A tryptophan stands out among the charged and hydrophobic residues of this site on deoxynucleotide monophosphate kinase, the target of a 67-residue minibinder with two helices joined by a loop. Every structure and binding effect here is computed rather than measured.

Target: MMYPNLEFFTGRKRSGKDFCLESLISFHHIQGDKDIRRLSFSDELRRVANFIYPWLPAEVEDAVKDVPYVHPDNPKGLTPRQIWLHLGSDTGLRYVQPDLFLSFFKRYQLPLVEQNPNIHYIVSDLRTPQEYEWALSTKCPITRISKADRGGIIEDDIEAFIDEMKVDYEFVNPFEGWQPFVKFYRERK

Starting binder: MTLEERKAALRLYIAFFERRIHEIDTGMIDGLEYYYDPDDPEEKAAIRAQYVDMLQELQAALAALEQ

Backbone model:
């Protein structure tokens, strides 16, 4: 594998993926045995938004995210959340460069992986075909987290693609606390 | 990691889980639909209980290191 300290998680909406990852990180901090940290393809969106609109901070409190932002260069009075959703959409920044966030991840986050071989990084949000093709090229592990007993409603093409990805490990989440995923993860090899 | 780095990491994740629980309680969670169906109070309660369980493990671990 190209990066011994890197792996990827994927999962549809409501798979419990984020809780599984956050619990795994927490468990290893409790044990004091491994430093696991989360990365994300989409975390750079807010930084890019701040570069384009310097008056919109990359870090805002959750309560502020849904309040109209008063500024002369925001004549529609959009909220921070509305601006980020538009910029990250297929008609926004990804219209010009569909792999933008993958490119930003490679440029700004991948050096952290290379510089910190003693930290194990997990990319939490593998979703798009472009991200998947690159993840496959690294030969790093890919884990899908899925909800047990999931209904057949497919909400969009990305959700369908996530279900159809070939992965190295699959965890069917029973939603029975933090222990099942932590056990699965530690025993998978 | 030093003892102080471990305590700092545990405090960070305690604050994170406390914030997540608050966000669930107020409905002010980023990407709400990625966590639970907003029209399903049983799913919301189940997710919340999972976060509470992990928060309690983190709190116990920090308390043990501070003794």

Each trial is compared with the working design, the best so far. Replaced residues are the binder's, and the partners they contact are the target's.

## Trial 1

In the loop, Y34 touches target K13 and hydrogen-bonds to R127 and, backbone to backbone, R14. Y35 rests against D18. Is there any binding benefit from Y34W+Y35W?

Prediction: None. It's a liability. W34 makes no lasting contact and W35 shifts to target R14, suggesting that the larger rings fit poorly here.

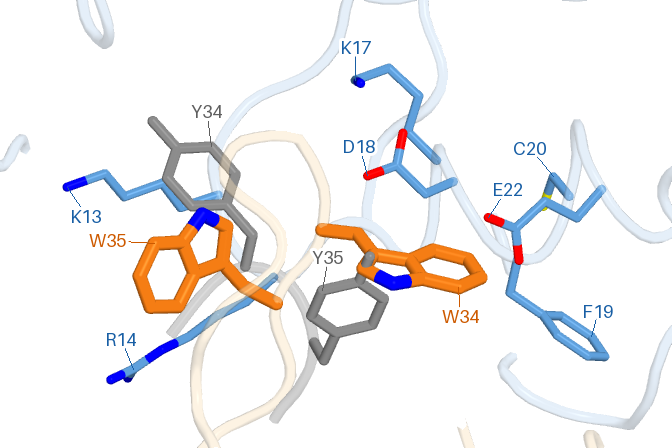
Y34W+Y35W near target K13, R14 and D18, with old side chains gray, new ones orange and target residues blue. In every panel, a dashed line is a polar contact in that particular model; the description keeps to bonds found in a majority of the models.

## Trial 2

On helix 1, R19 and R20 form salt bridges with target D62 and E22, respectively. True or false: R19V+R20V weakens binding.

Prediction: True, it becomes weaker. Short, uncharged valines lose both bridges, though the two losses need not matter equally.

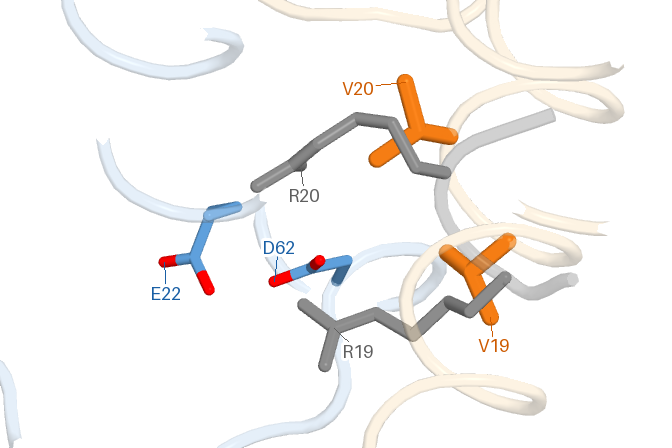
R19V+R20V with target E22 and D62.

## Trial 3

On helix 1, F16 touches target E22, and E23 sits near the like-charged D62. Y34 holds the loop against K13 and R14. Is F16Y+E23D+Y34K likely to gain or lose affinity?

Prediction: Likely to lose affinity. Y16 and D23 keep the old partners, but K34 only grazes target R14. Lysine may be unwelcome among these positive charges.

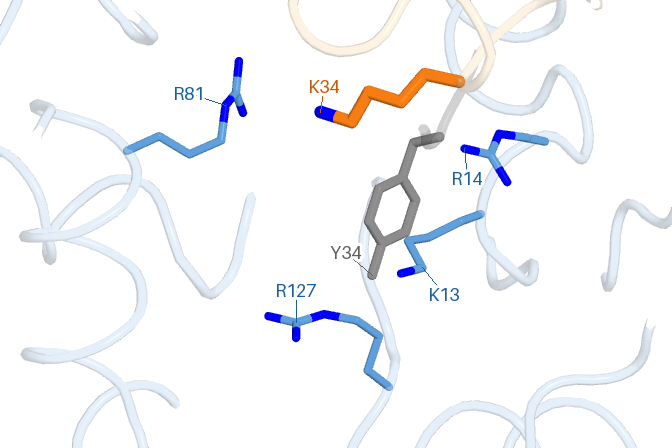
Y34K with target K13, R14, R81 and R127.

## Trial 4

L10 on helix 1 touches target H29 and I30, R19 pairs with D62, and E57 on helix 2 lies against W178. Does L10M+R19F+E57K benefit binding?

Prediction: No, it's a liability. M10 and K57 keep their partners, and the new phenylalanine meets target D62 and A63. Binder D30 loses its bridge to R46, but no single cause is clear.

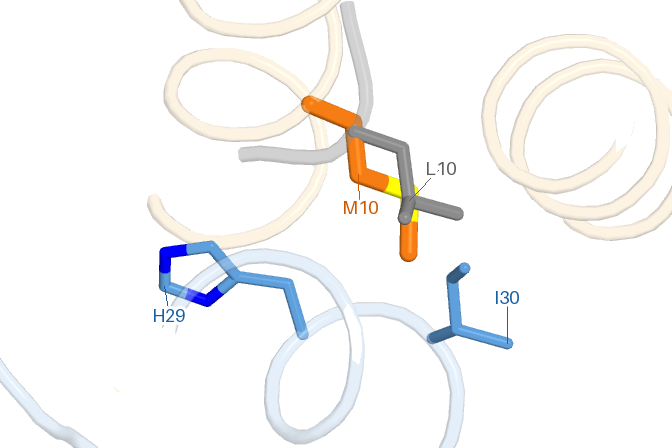
L10M with target H29 and I30.

## Trial 5

Loop residues E33 and Y34 touch target K13, while E43 on helix 2 bridges to R14 and K147. True or false: E33L+Y34F+E43H weakens binding.

Prediction: False; binding barely shifts. F34 keeps the backbone bond to target R14, L33 adds a backbone bond there, and H43 lies against R14, K147 and F175. The tyrosine hydroxyl seems dispensable.

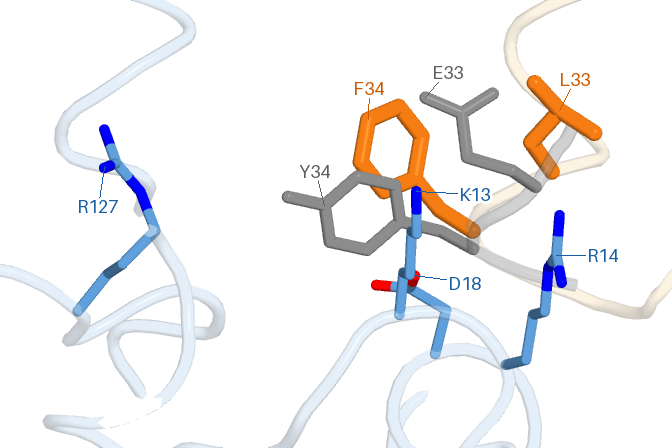
Y34F+E33L with target K13, R14, D18 and R127.

## Trial 6

F17 on helix 1 touches target E22, and L58 on helix 2 covers S26 and I30. Assess whether F17Y+L58P gains or loses affinity.

Prediction: Likely to lose affinity. Y17 gains hydrogen bonds to target S26 and the E22 backbone, but P58 retains only I30. Proline, lacking an amide hydrogen, may disturb the helix.

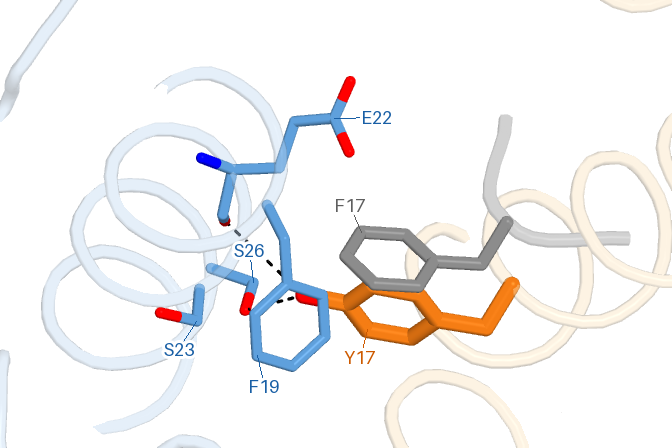
F17Y with target F19, E22, S23 and S26.

## Trial 7

G31 in the loop grazes target R81, and E43 pairs with R14 and K147. Any binding benefit from G31A+E43Q?

Prediction: None; it hurts. A31 brushes target D62, and neutral Q43 touches F175 instead. Binder D30 also loses its bridges to R46 and K65, so weakened charge pairing may contribute.

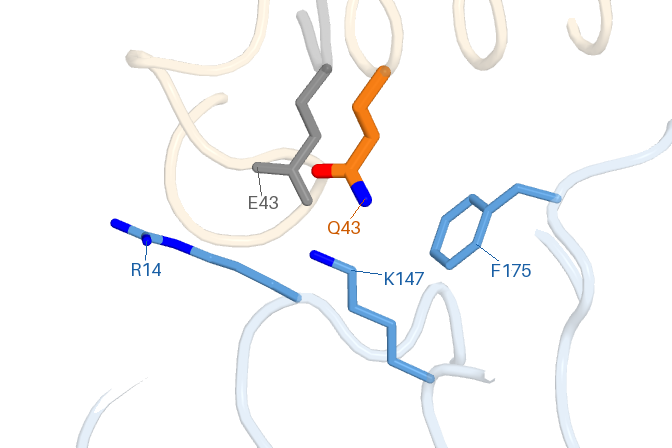
E43Q with target R14, K147 and F175.

## Trial 8

Y34 and E43 both engage target R14, through backbone and charge respectively. True or false: Y34N+E43K makes a weaker binder.

Prediction: True. N34 moves its backbone bonding to target G16 and K17, while K43 finds no stable partner, plausibly repelled by R14 and K147.

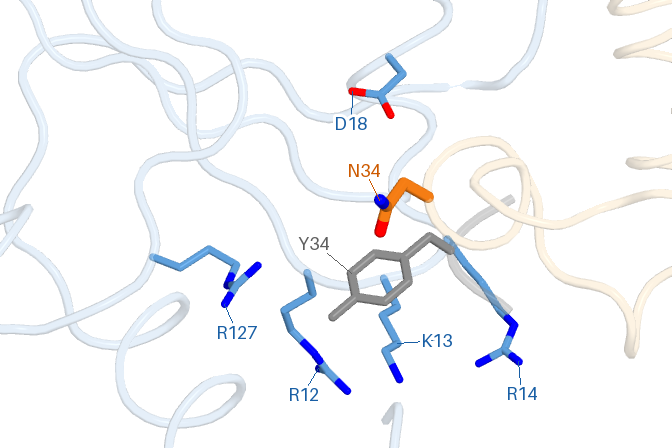
Y34N with target R12, K13, R14, D18 and R127.

## Trial 9

F16 lies against target E22, and E57 against W178. Is F16E+E57Q likely to raise or lower affinity?

Prediction: Likely to lower it. E16 loses contact, perhaps repelled by target E22, and Q57 only skims I30 and W178.

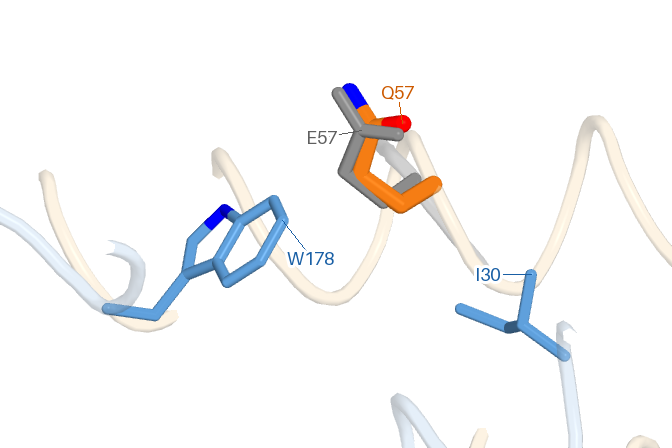
E57Q with target I30 and W178.

## Trial 10

R6 on helix 1 touches target G32 and hydrogen-bonds to the I30 backbone. L10 covers H29 and I30, and Y35 meets D18. Does binding benefit from R6Y+L10V+Y35H?

Prediction: No, it's a severe liability. The binder cannot be placed reliably, so contacts offer no explanation. Disturbing helix and loop together may be too much.

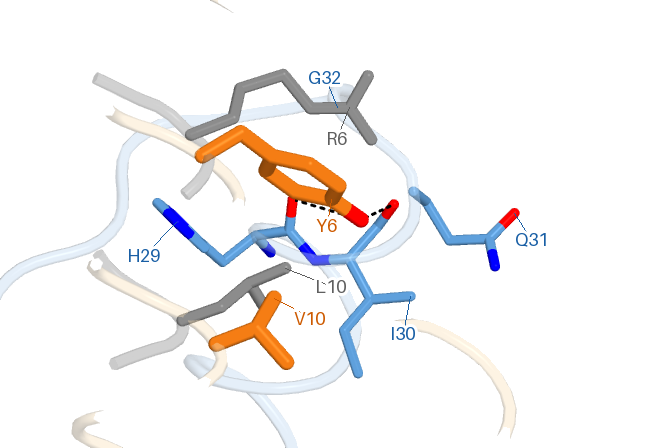
R6Y+L10V with target H29, I30, Q31 and G32.

## Trial 11

Y35 touches target D18, loop residue D37 touches R14, and E43 bridges to R14 and K147. True or false: Y35S+D37N+E43S weakens binding.

Prediction: True, it weakens. N37 stays against target R14, but S35 makes only glancing contacts and S43 none that last. The serines probably lack the reach.

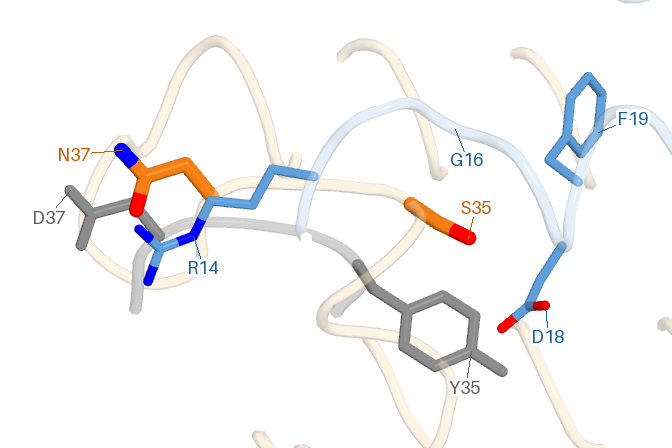
Y35S+D37N with target R14, G16, D18 and F19.

## Trial 12

M1, at the binder's tip, brushes target H29 and D35, while R19 pairs with D62. Assess whether M1F+R19E gains or loses affinity.

Prediction: Likely neither; affinity probably holds. F1 settles against target G32 and D35, while E19 faces the like-charged D62. Either the bridge matters little or F1 offsets its loss.

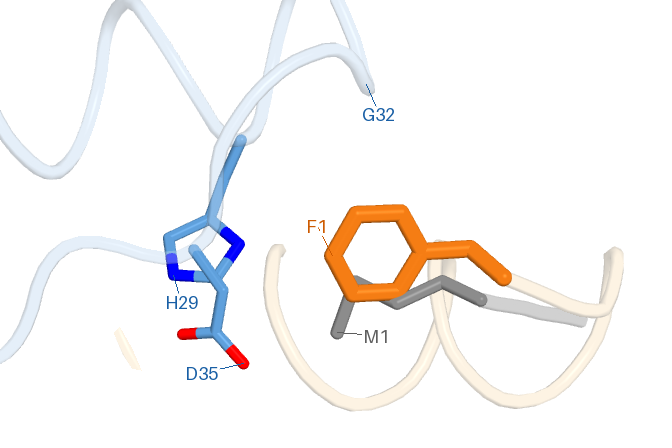
M1F with target H29, G32 and D35.

## Trial 13

Y35 rests on target D18, and D37 on R14. Is there a binding benefit from Y35K+D37W?

Prediction: None. It's a liability. K35 still touches target D18, but W37 has no lasting partner. Binder Y34 and E43 lose their bonds to R14, suggesting a displaced loop.

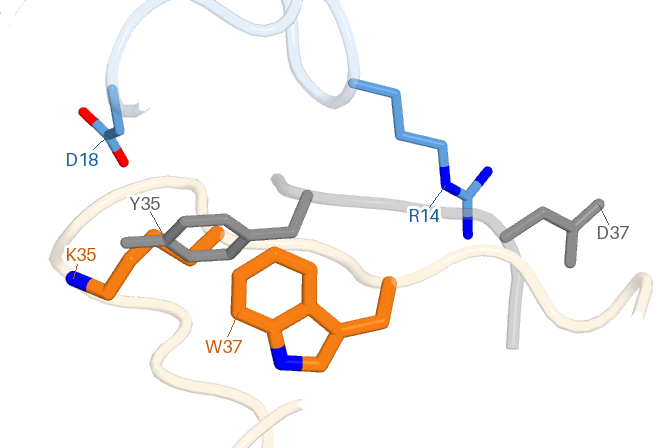
Y35K+D37W with target R14 and D18.

## Trial 14

R6 touches target G32 and bonds to the I30 backbone, while G31 grazes R81. True or false: R6Q+G31N makes a weaker binder.

Prediction: False, it becomes a stronger binder. Q6 keeps those contacts and adds a hydrogen bond to the target's H29 backbone, while N31 still only grazes R81. Glutamine's amide probably suits this exposed backbone, though neither replacement is tested alone. Both enter the working design, in which Y34 no longer bonds to target R127.

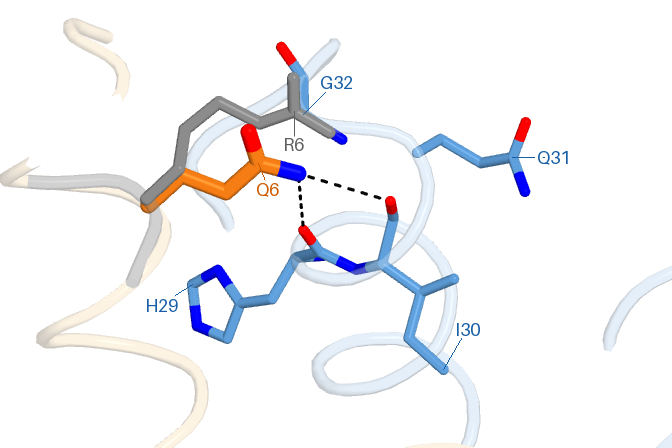
R6Q with target H29, I30, Q31 and G32.

## Trial 15

E33 touches target K13. On helix 2, M54 nestles among target F19, S23, S26 and W178, and E57 also touches W178. Is E33Y+M54Q+E57R likely to gain or lose affinity?

Prediction: Likely to lose a great deal. No trustworthy binding arrangement emerges. Putting polar glutamine into methionine's partly aromatic niche is one suspect among the replacements.

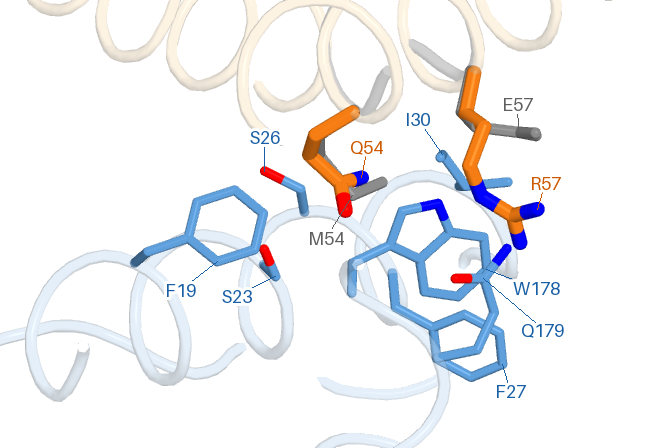
M54Q+E57R laid onto the earlier design's pose, with target F19, S23, S26 and W178.

## Trial 16

On helix 1, A9 touches target H29, and Y13 touches I25 and H29. Y34 retains K13 and the R14 backbone. Any binding benefit from A9G+Y13Q+Y34E?

Prediction: Yes, a benefit. G9 scarcely reaches target H29, but Q13 hydrogen-bonds to E22 and S26 while touching I25. E34 preserves tyrosine's contacts, and its charge should suit the basic surroundings. Credit cannot be divided, and all three join the working design.

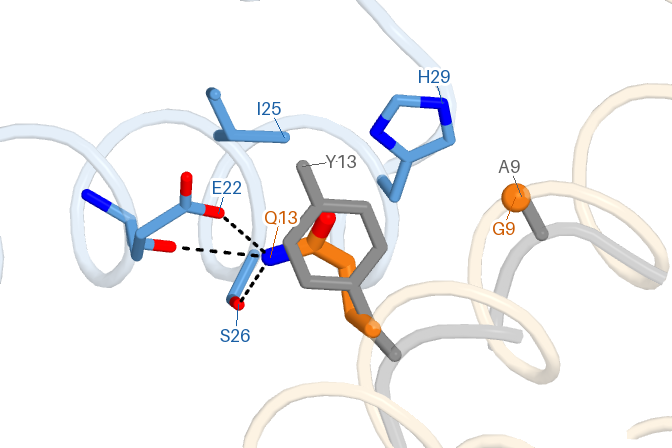
Y13Q+A9G with target E22, I25, S26 and H29.

## Trial 17

E23 sits near the like-charged target D62, and M28 in the loop touches A63. True or false: E23R+M28I weakens binding.

Prediction: False; binding hardly moves. R23 seems to trade one repulsion for another, at target R81, and I28 shifts to D66. Binder D30 loses its bridges to R46 and K65 without evident cost. The working design stays.

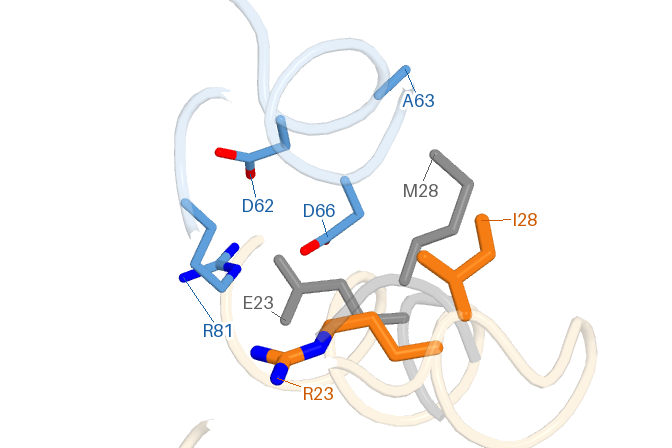
E23R+M28I with target D62, A63, D66 and R81.

## What the predictions favor

The best design carries R6Q+A9G+Y13Q+G31N+Y34E. It has a confidently modelled interface and is predicted to bind far better than the start.

Final binder: MTLEEQKAGLRLQIAFFERRIHEIDTGMIDNLEEYYDPDDPEEKAAIRAQYVDMLQELQAALAALEQ

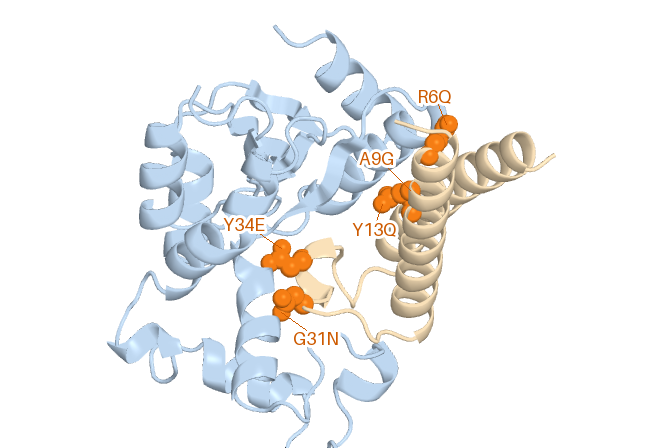
The final complex, with target pale blue, binder pale orange and changed side chains as orange spheres.

Along the target helix running through E22, S26 and I30, the predictions favor glutamines at binder positions 6 and 13 for hydrogen bonding, supported by hydrophobic L10, F16, F17 and L58. Helix 2 covers target F175, F19 and W178 with I47, Q50, Y51, M54 and E57.

The target's basic patches suit acidic partners: binder D30 for R46, K65 and R81, E33 for K13, and E43 for K147, though L33 and H43 are tolerated alongside F34. Position 34 can be aromatic or acidic, apparently provided its backbone still pairs with target R14. Every variant replacing binder Y35 or E57 fares worse.

Since replacements always come in groups, the cautions are provisional: avoid lysine at binder positions 34 and 43, tryptophan in the loop, proline in helix 2 and a polar residue at 54.